Reading mutations in a minibinder against a Cellvibrio DUF2195 protein

The target is a DUF2195 family protein from an unclassified Cellvibrio, or possibly one domain of it.

Target sequence: MAAPRFSVLAALLLCACAHSQAEKNIKVESQVEGCFTLQNIALDTSKEPVLATALININTATTDCPCKSAVMKYMAYQKKDGNNFDLLSGQFSILGKESVALPIAIQKRLIFPDIPIYLSLSCSNN

Starting binder sequence: QNAGLNFYGVRPSKSVQLEIFQQILEEAKKHGDKKQQKEIEKLIKEAKNAKNDEELEKVWIKVLRLYQKVKDLGVFAKYVEAFDYLYDQMQ

Folding the sequences together gives this model.
Amino acid sequence: MAAPRFSVLAALLLCACAHSQAEKNIKVESQVEGCFTLQNIALDTSKEPVLATALININTATTDCPCKSAVMKYMAYQKKDGNNFDLLSGQFSILGKESVALPIAIQKRLIFPDIPIYLSLSCSNN
Amino acid sequence: QNAGLNFYGVRPSKSVQLEIFQQILEEAKKHGDKKQQKEIEKLIKEAKNAKNDEELEKVWIKVLRLYQKVKDLGVFAKYVEAFDYLYDQMQ
């Protein structure tokens, strides 16, 4: 009679495998690879605002960075039927940070499903 | 200068701001809140008339500050989680 309980545990393991499908939704368009790169970028839709999370890898060759400061600009958008659909934009600092969480959209409903989110990165001029 | 700083200038596009403000206005009307109706109508007008990104960012900051002052869960109910997060990051 103990064998049926092991079957229940196997079913739970199958449910855990389904969560691995979320990673293909963000494409980075960086003008600042000389300053830093983002690694392990992922979309977090579990709360609002929707966040893009990533690890920051600082480029130690400082002469490769075209920016005058550690403050960067981001702009999130999607492309659909030949049109750009702007989401959120803003600025953030890479100084002294191992990771970042960038707001992408105020609510999930503002994001087209199954279409990539483009994340444009550039120097802040402000 | 950057130690301890959060995000700067996080704002939606004009079309997204107007959509959000219209939803908040509809909730204010549903609740009979004349004061918030007037405040949101003012923000809608300001967003429509914004001439550049800087003016548009100022309008966005005003709605976050209005939310923080009022904290009316009925009128702002759909945006509480996002507005709390974004306001906290401004400090």

Nothing here is measured experimentally; all structures and binding effects are computational predictions.

Should we be worried or hopeful about the binder mutations E19P, A82L and L86V?

Result: Worried, as predicted binding is far worse, and the mutant has no reliable placement on the target. In the starting design, our first incumbent, Glu19 forms a salt bridge with target Arg109, while Ala82 and Leu86 in helix 4 rest against target Pro49 and Pro103, respectively. Proline removes the charge and may distort helix 1, but the three effects cannot be separated.

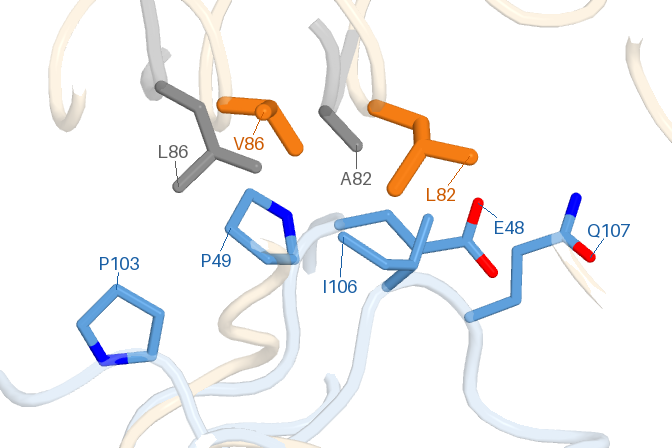
A82L and L86V on the earlier pose near target Pro49 and Pro103, with old side chains gray, new ones orange and target residues blue. In every panel, a dashed line is a polar contact in that particular model; the description keeps to bonds found in a majority of the models.

Do F7Q, Y79L and Y85V strengthen the binder's hold?

Result: No, the predicted hold is far weaker, with no dependable docking. The incumbent's Phe7 covers target Pro103, Tyr79 meets target Ile106 and Gln107, and Tyr85 meets target Pro49 and Leu51. Giving up three aromatic rings plausibly sacrifices too much nonpolar surface.

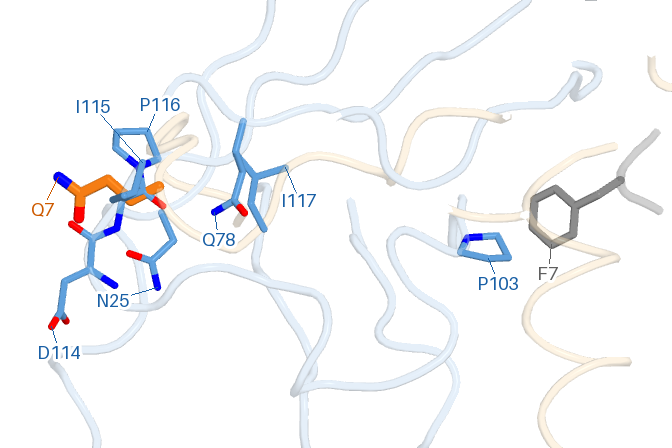
F7Q overlaid on the earlier pose, with target Pro103 and Ile115.

Can Y8F alone be regarded as beneficial?

Result: No, it is predicted to be highly detrimental, leaving the binding geometry uncertain. Binder loop residue Tyr8 lies against target Gln91, and their backbones hydrogen-bond. Phenylalanine could do both, so these contacts do not explain the drop.

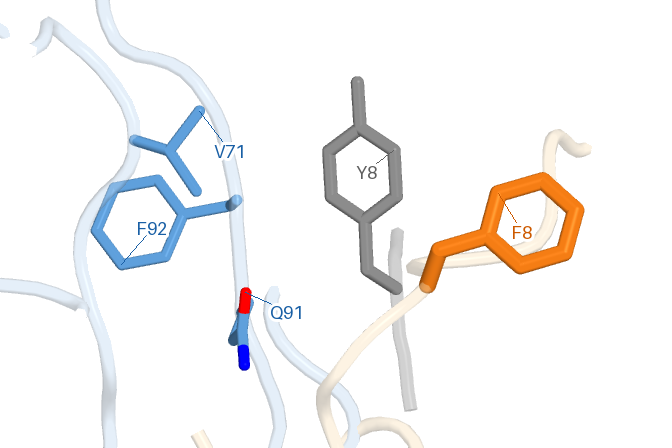
Y8F overlaid on the earlier pose, beside target Val71, Gln91 and Phe92.

Would you estimate that L86F improves, impairs or maintains binding?

Result: It likely improves binding. Where Leu86 reaches only target Pro103, Phe86 also reaches target Pro49, Leu88 and Ile106. The broader ring seems to fill a nonpolar patch, outweighing Val10's lost contact with target Pro103 and Ala82's lost backbone bond to target Glu48. This mutant becomes the incumbent.

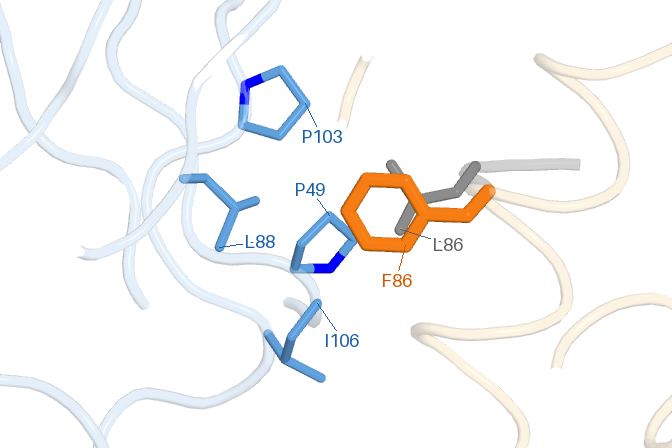
L86F among target Pro49, Leu88, Pro103 and Ile106.

Do F7I, S13L and Y79F confer improved recognition of the target?

Result: No, predicted recognition is far worse, and no trustworthy complex emerges. The incumbent's Phe7 lies against target Phe92, Leu102 and Pro103, Ser13 hydrogen-bonds to the backbone of target Asp86, and Tyr79 bonds to target Arg109. The mutant gives up a ring and two hydroxyls, and no single loss can be blamed.

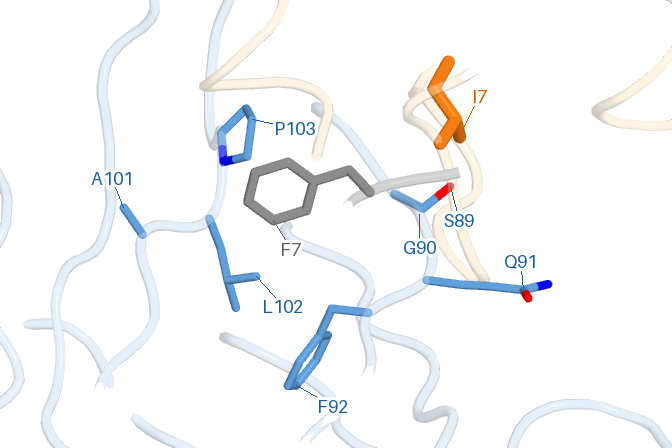
F7I overlaid on the earlier pose, near target Phe92, Leu102 and Pro103.

Are G9S, V10Y and S15K cause for concern or for optimism?

Result: Concern, since predicted binding falls sharply and the docking is unresolved. The incumbent's Gly9 and Val10 only graze the target strand around Ser89 and Gly90, and Ser15 grazes target Asp86. Larger side chains may crowd the binder loop where it follows that strand.

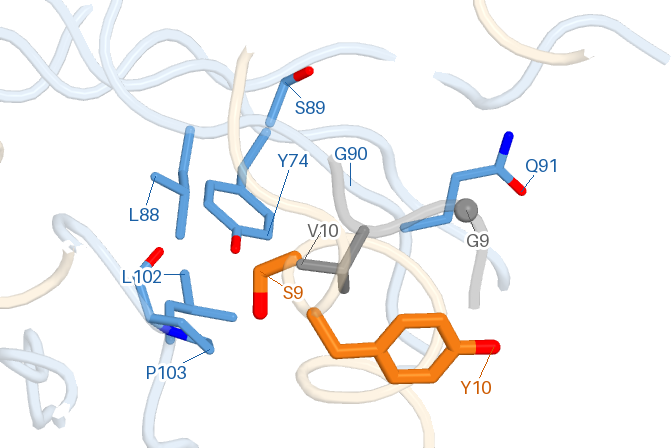
G9S and V10Y overlaid on the earlier pose, near target Tyr74, Ser89 and Gly90.

Do R11H, Y79F and Y85F tighten the binder's grip?

Result: Yes, the predicted grip is stronger. His11 keeps Arg11's backbone bond to target Ser89 and adds another hydrogen bond to that residue. Phe85 extends from target Pro49 to Pro103, and binder Val10 gains target Tyr74 and Pro103. Phe79 stays against target Gln107 but loses target Ile106 and Arg109, so the tyrosine's hydrogen bond appears dispensable. All three mutations enter the incumbent and share the credit.

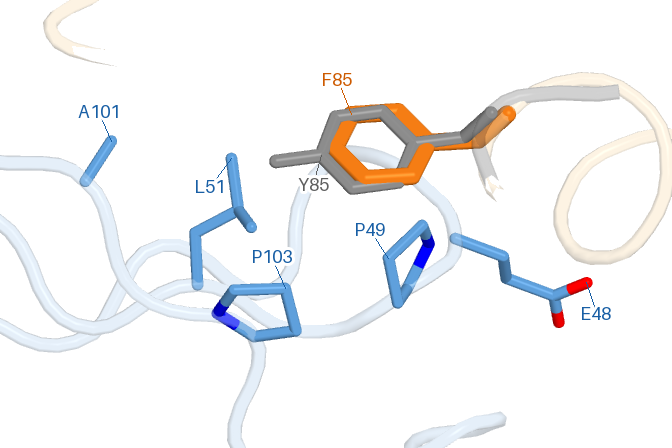
Y85F near target Pro49, Leu51 and Pro103.

Can A3P, S13K and Q23E be considered helpful for engaging the target?

Result: Yes, together they are predicted to help. Lys13 loses serine's bond to target Asp86 but lies along target Asp86, Leu87 and Leu88, retaining the backbone bond to Leu87. In helix 1, Glu23 turns a hydrogen bond with target Arg109 into a salt bridge, while binder Glu19 loses its own bridge. Pro3 makes no lasting contact, and Ala3 made little. The mutant takes over as incumbent, though no mutation's contribution is isolated.

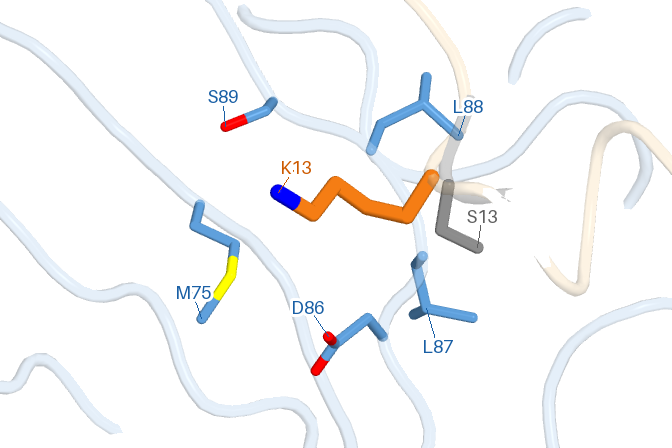
S13K beside target Asp86, Leu87 and Leu88.

What is your estimate for F7V, V16I and E19I: better, worse or unchanged?

Result: Binding is likely much worse, and the mutant cannot be placed with confidence. The incumbent's Phe7, Val16 and Glu19 touch target Pro103, Leu87 and Leu110, respectively. Valine may be too short to replace the ring, or isoleucine may fit poorly at position 16.

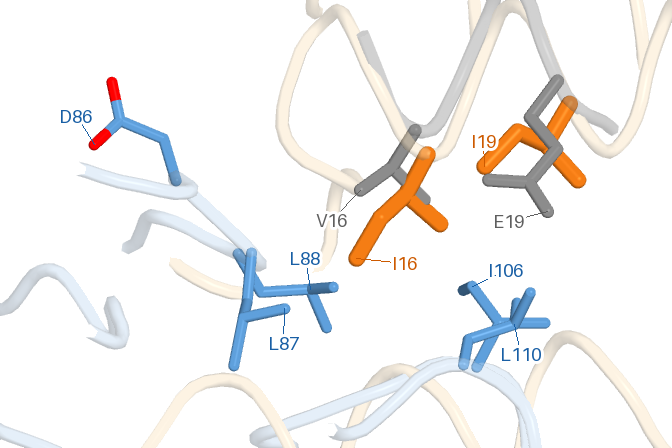
V16I and E19I overlaid on the earlier pose, near target Leu87 and Leu110.

Is the target better recognized with G4T, Y8F and V16I?

Result: No, predicted recognition worsens greatly, without a credible bound arrangement. The incumbent's Gly4 skims target Val100 and Ala101, and Tyr8 rests against target Gln91 and Phe92. Y8F and V16I have each appeared in a poorly ranked mutant, and threonine could restrict the loop, so the cause stays open.

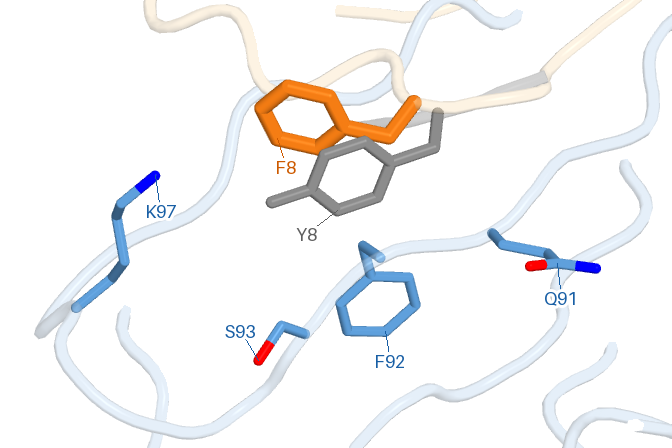
Y8F overlaid on the earlier pose, near target Gln91, Phe92 and Ser93.

Should F7V, Y8F and V16I together make us uneasy or encouraged?

Result: Uneasy, because binding is predicted to worsen greatly. The binder settles in a different position. Val7 still touches target Pro103, but Phe8 loses the backbone bond to target Gln91, and both Ile16 and Lys13 lose target Leu87. The binder loop appears to be coming away from the target strand.

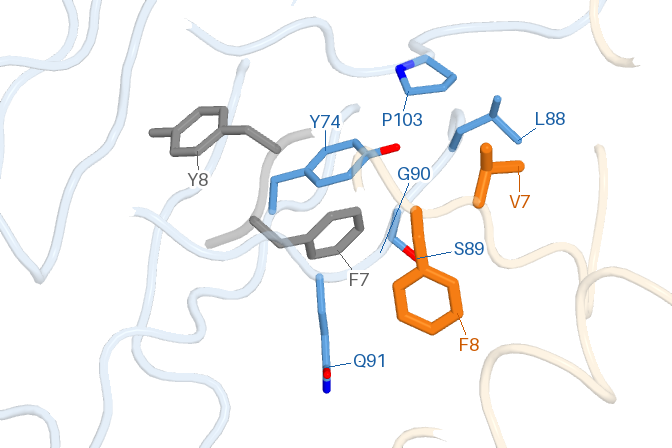
F7V and Y8F, with the old binder laid onto the new pose, near target Gln91 and Pro103.

Do Y8F, E27Q and F83L strengthen the hold on the target?

Result: No, predicted binding stays roughly where it was, and the incumbent remains. Phe8 preserves Tyr8's backbone bond and contacts with target Gln91 and Phe92, and adds target Val71. Binder positions 27 and 83 make no persistent target contact before or after. The Tyr8 hydroxyl thus seems unnecessary here, despite the earlier result for Y8F alone.

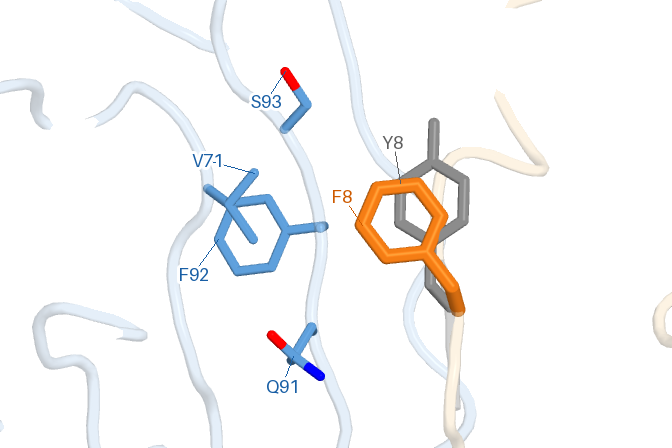
Y8F against target Val71, Gln91 and Phe92.

Are Y8N, H11L and E81H beneficial for engagement?

Result: No, the prediction is strongly unfavorable, and the binder moves. Asn8 only brushes the surface the ring covered. Leu11 keeps the backbone bond to target Ser89, but His81 loses Glu81's bond to the backbone of target Glu48. Relieving the like-charge pairing of those glutamates and gaining a salt bridge from Lys13 to target Asp86 apparently cannot compensate.

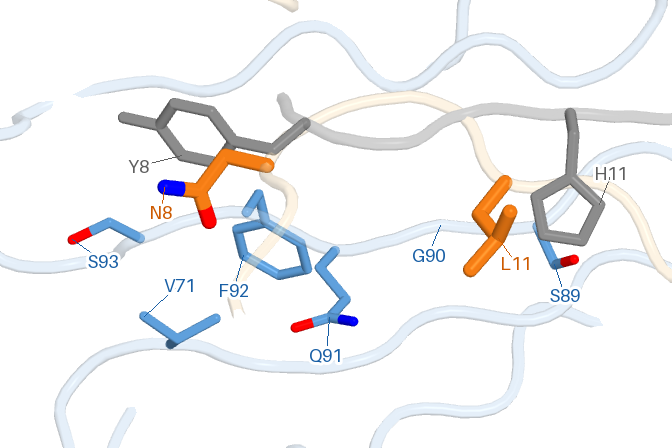
Y8N and H11L near target Ser89, Gln91 and Phe92.

Are V16M, E23Y and K78W likely to improve, impair or maintain binding?

Result: They likely impair it severely, and no convincing docking is found. Tyrosine cannot reproduce Glu23's salt bridge with target Arg109. Methionine may also crowd target Leu87, and tryptophan may disturb the loop where Lys78's backbone bonds to target Gln107.

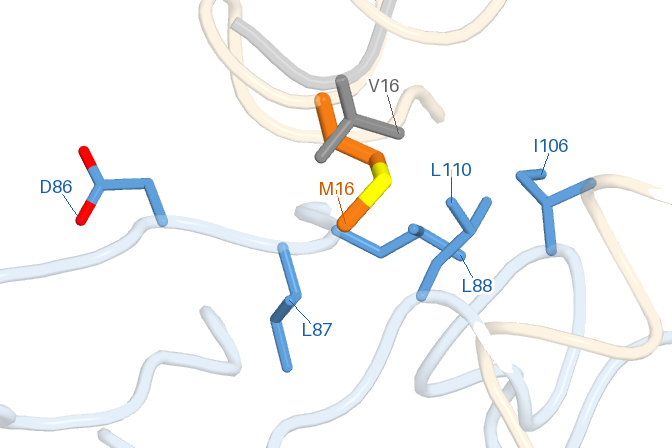
V16M overlaid on the earlier pose, near target Leu87, Ile106 and Leu110.

Do Y8F, K13S and E19I bring improved recognition?

Result: No, predicted recognition is about the same, so the incumbent stays. Phe8 keeps the backbone bond to target Gln91. Ser13 keeps the one to target Leu87 and regains its bond to target Asp86, while Ile19 has less contact with target Leu110 than Glu19 does. Neither Lys13 nor Glu19 seems essential in this setting.

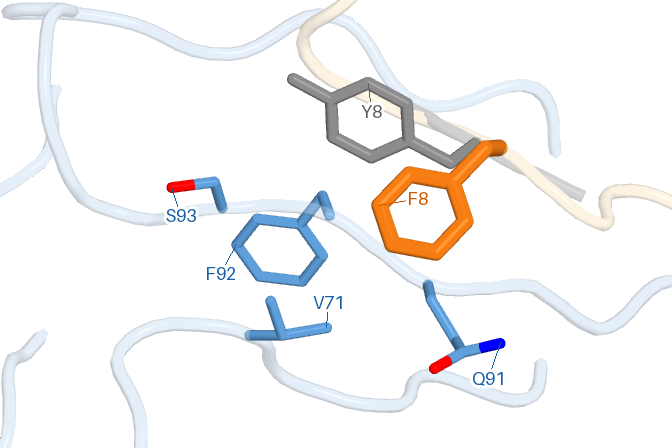
Y8F near target Val71, Gln91 and Phe92.

Should we welcome or worry about K13R, E23Q and A82I?

Result: We should worry, as predicted binding is far worse. Arg13 bonds to the backbone of target Asp86, but the backbone pairings of position 13 with target Leu87 and His11 with target Ser89 disappear. Gln23 leaves target Arg109, which Glu19 picks up. Ile82 adds target Ile106, yet that probably cannot offset the loosened loop.

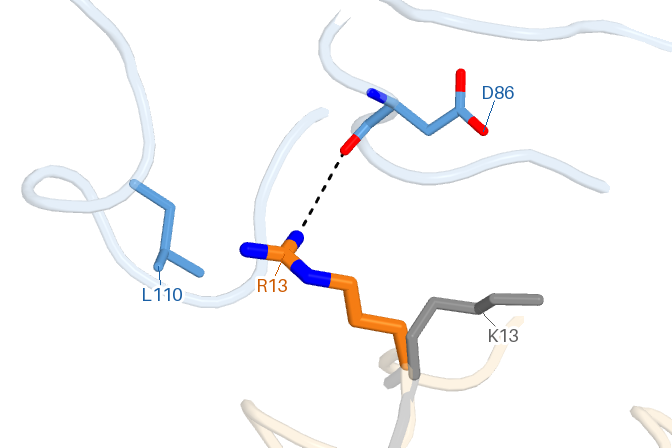
K13R, with the old binder laid onto the new pose, near target Asp86 and Leu110.

Do L5A, K13T and F86I make the binder hold more firmly?

Result: No, the predicted hold is weaker. Ala5 gains a backbone bond to target Lys97, and Thr13 bonds much as serine does. Ile86, however, keeps only target Pro49, losing Pro103 and Ile106. The missing ring is a plausible cause, consistent with L86F, although this mutant does not isolate it.

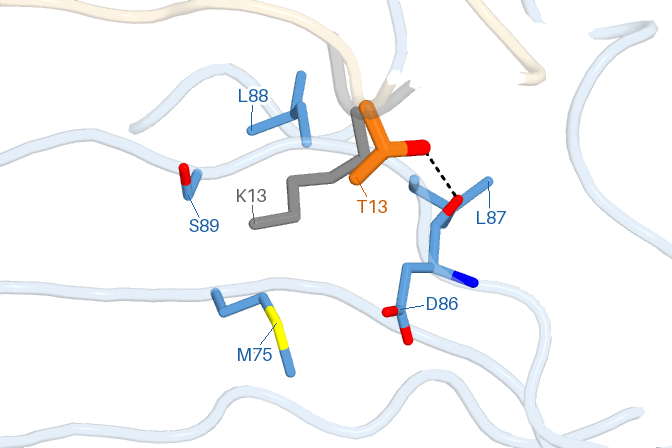
K13T beside target Asp86, Leu87 and Leu88.

The best design overall carries A3P, R11H, S13K, Q23E, Y79F, Y85F and L86F, and is predicted to bind far better than the start, with a confidently modelled interface.

Final binder sequence: QNPGLNFYGVHPKKSVQLEIFQEILEEAKKHGDKKQQKEIEKLIKEAKNAKNDEELEKVWIKVLRLYQKVKDLGVFAKFVEAFDFFYDQMQ

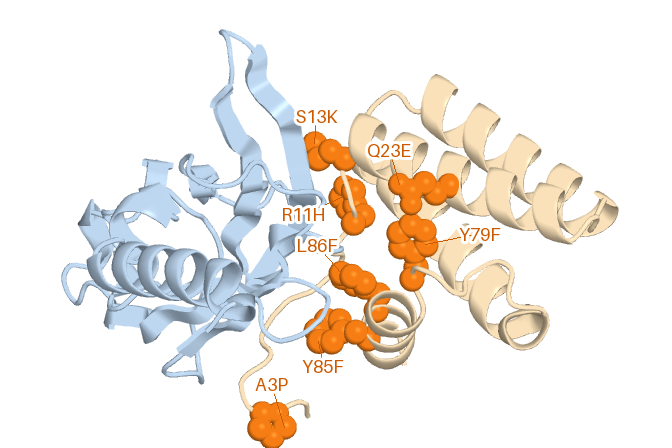
The final complex, with the target pale blue, the binder pale orange and side chains that differ from the start as orange spheres.

The predictions favor a binder loop that pairs backbone to backbone with the target strand, through binder positions 8, 11 and 13 and target Gln91, Ser89 and Leu87. Position 8 suits an aromatic ring, with tyrosine safer than the context-dependent phenylalanine. Histidine suits position 11, and lysine or serine position 13.

They also favor nonpolar cover for target Pro49, Pro103 and Ile106. Phenylalanine at binder position 86 is the only improvement shown in isolation, and the best design also has rings at 7, 79 and 85. Along helix 1, it sets Val16 against target Leu87, Ile20 against target Ile106 and Leu110, and the acidic Glu23 against target Arg109.

The changes to avoid, judging mostly from combined mutations, are replacing those rings with smaller side chains, enlarging Gly9, Val10 or Val16, putting proline into helix 1, and anything that pulls the binder loop off the target strand.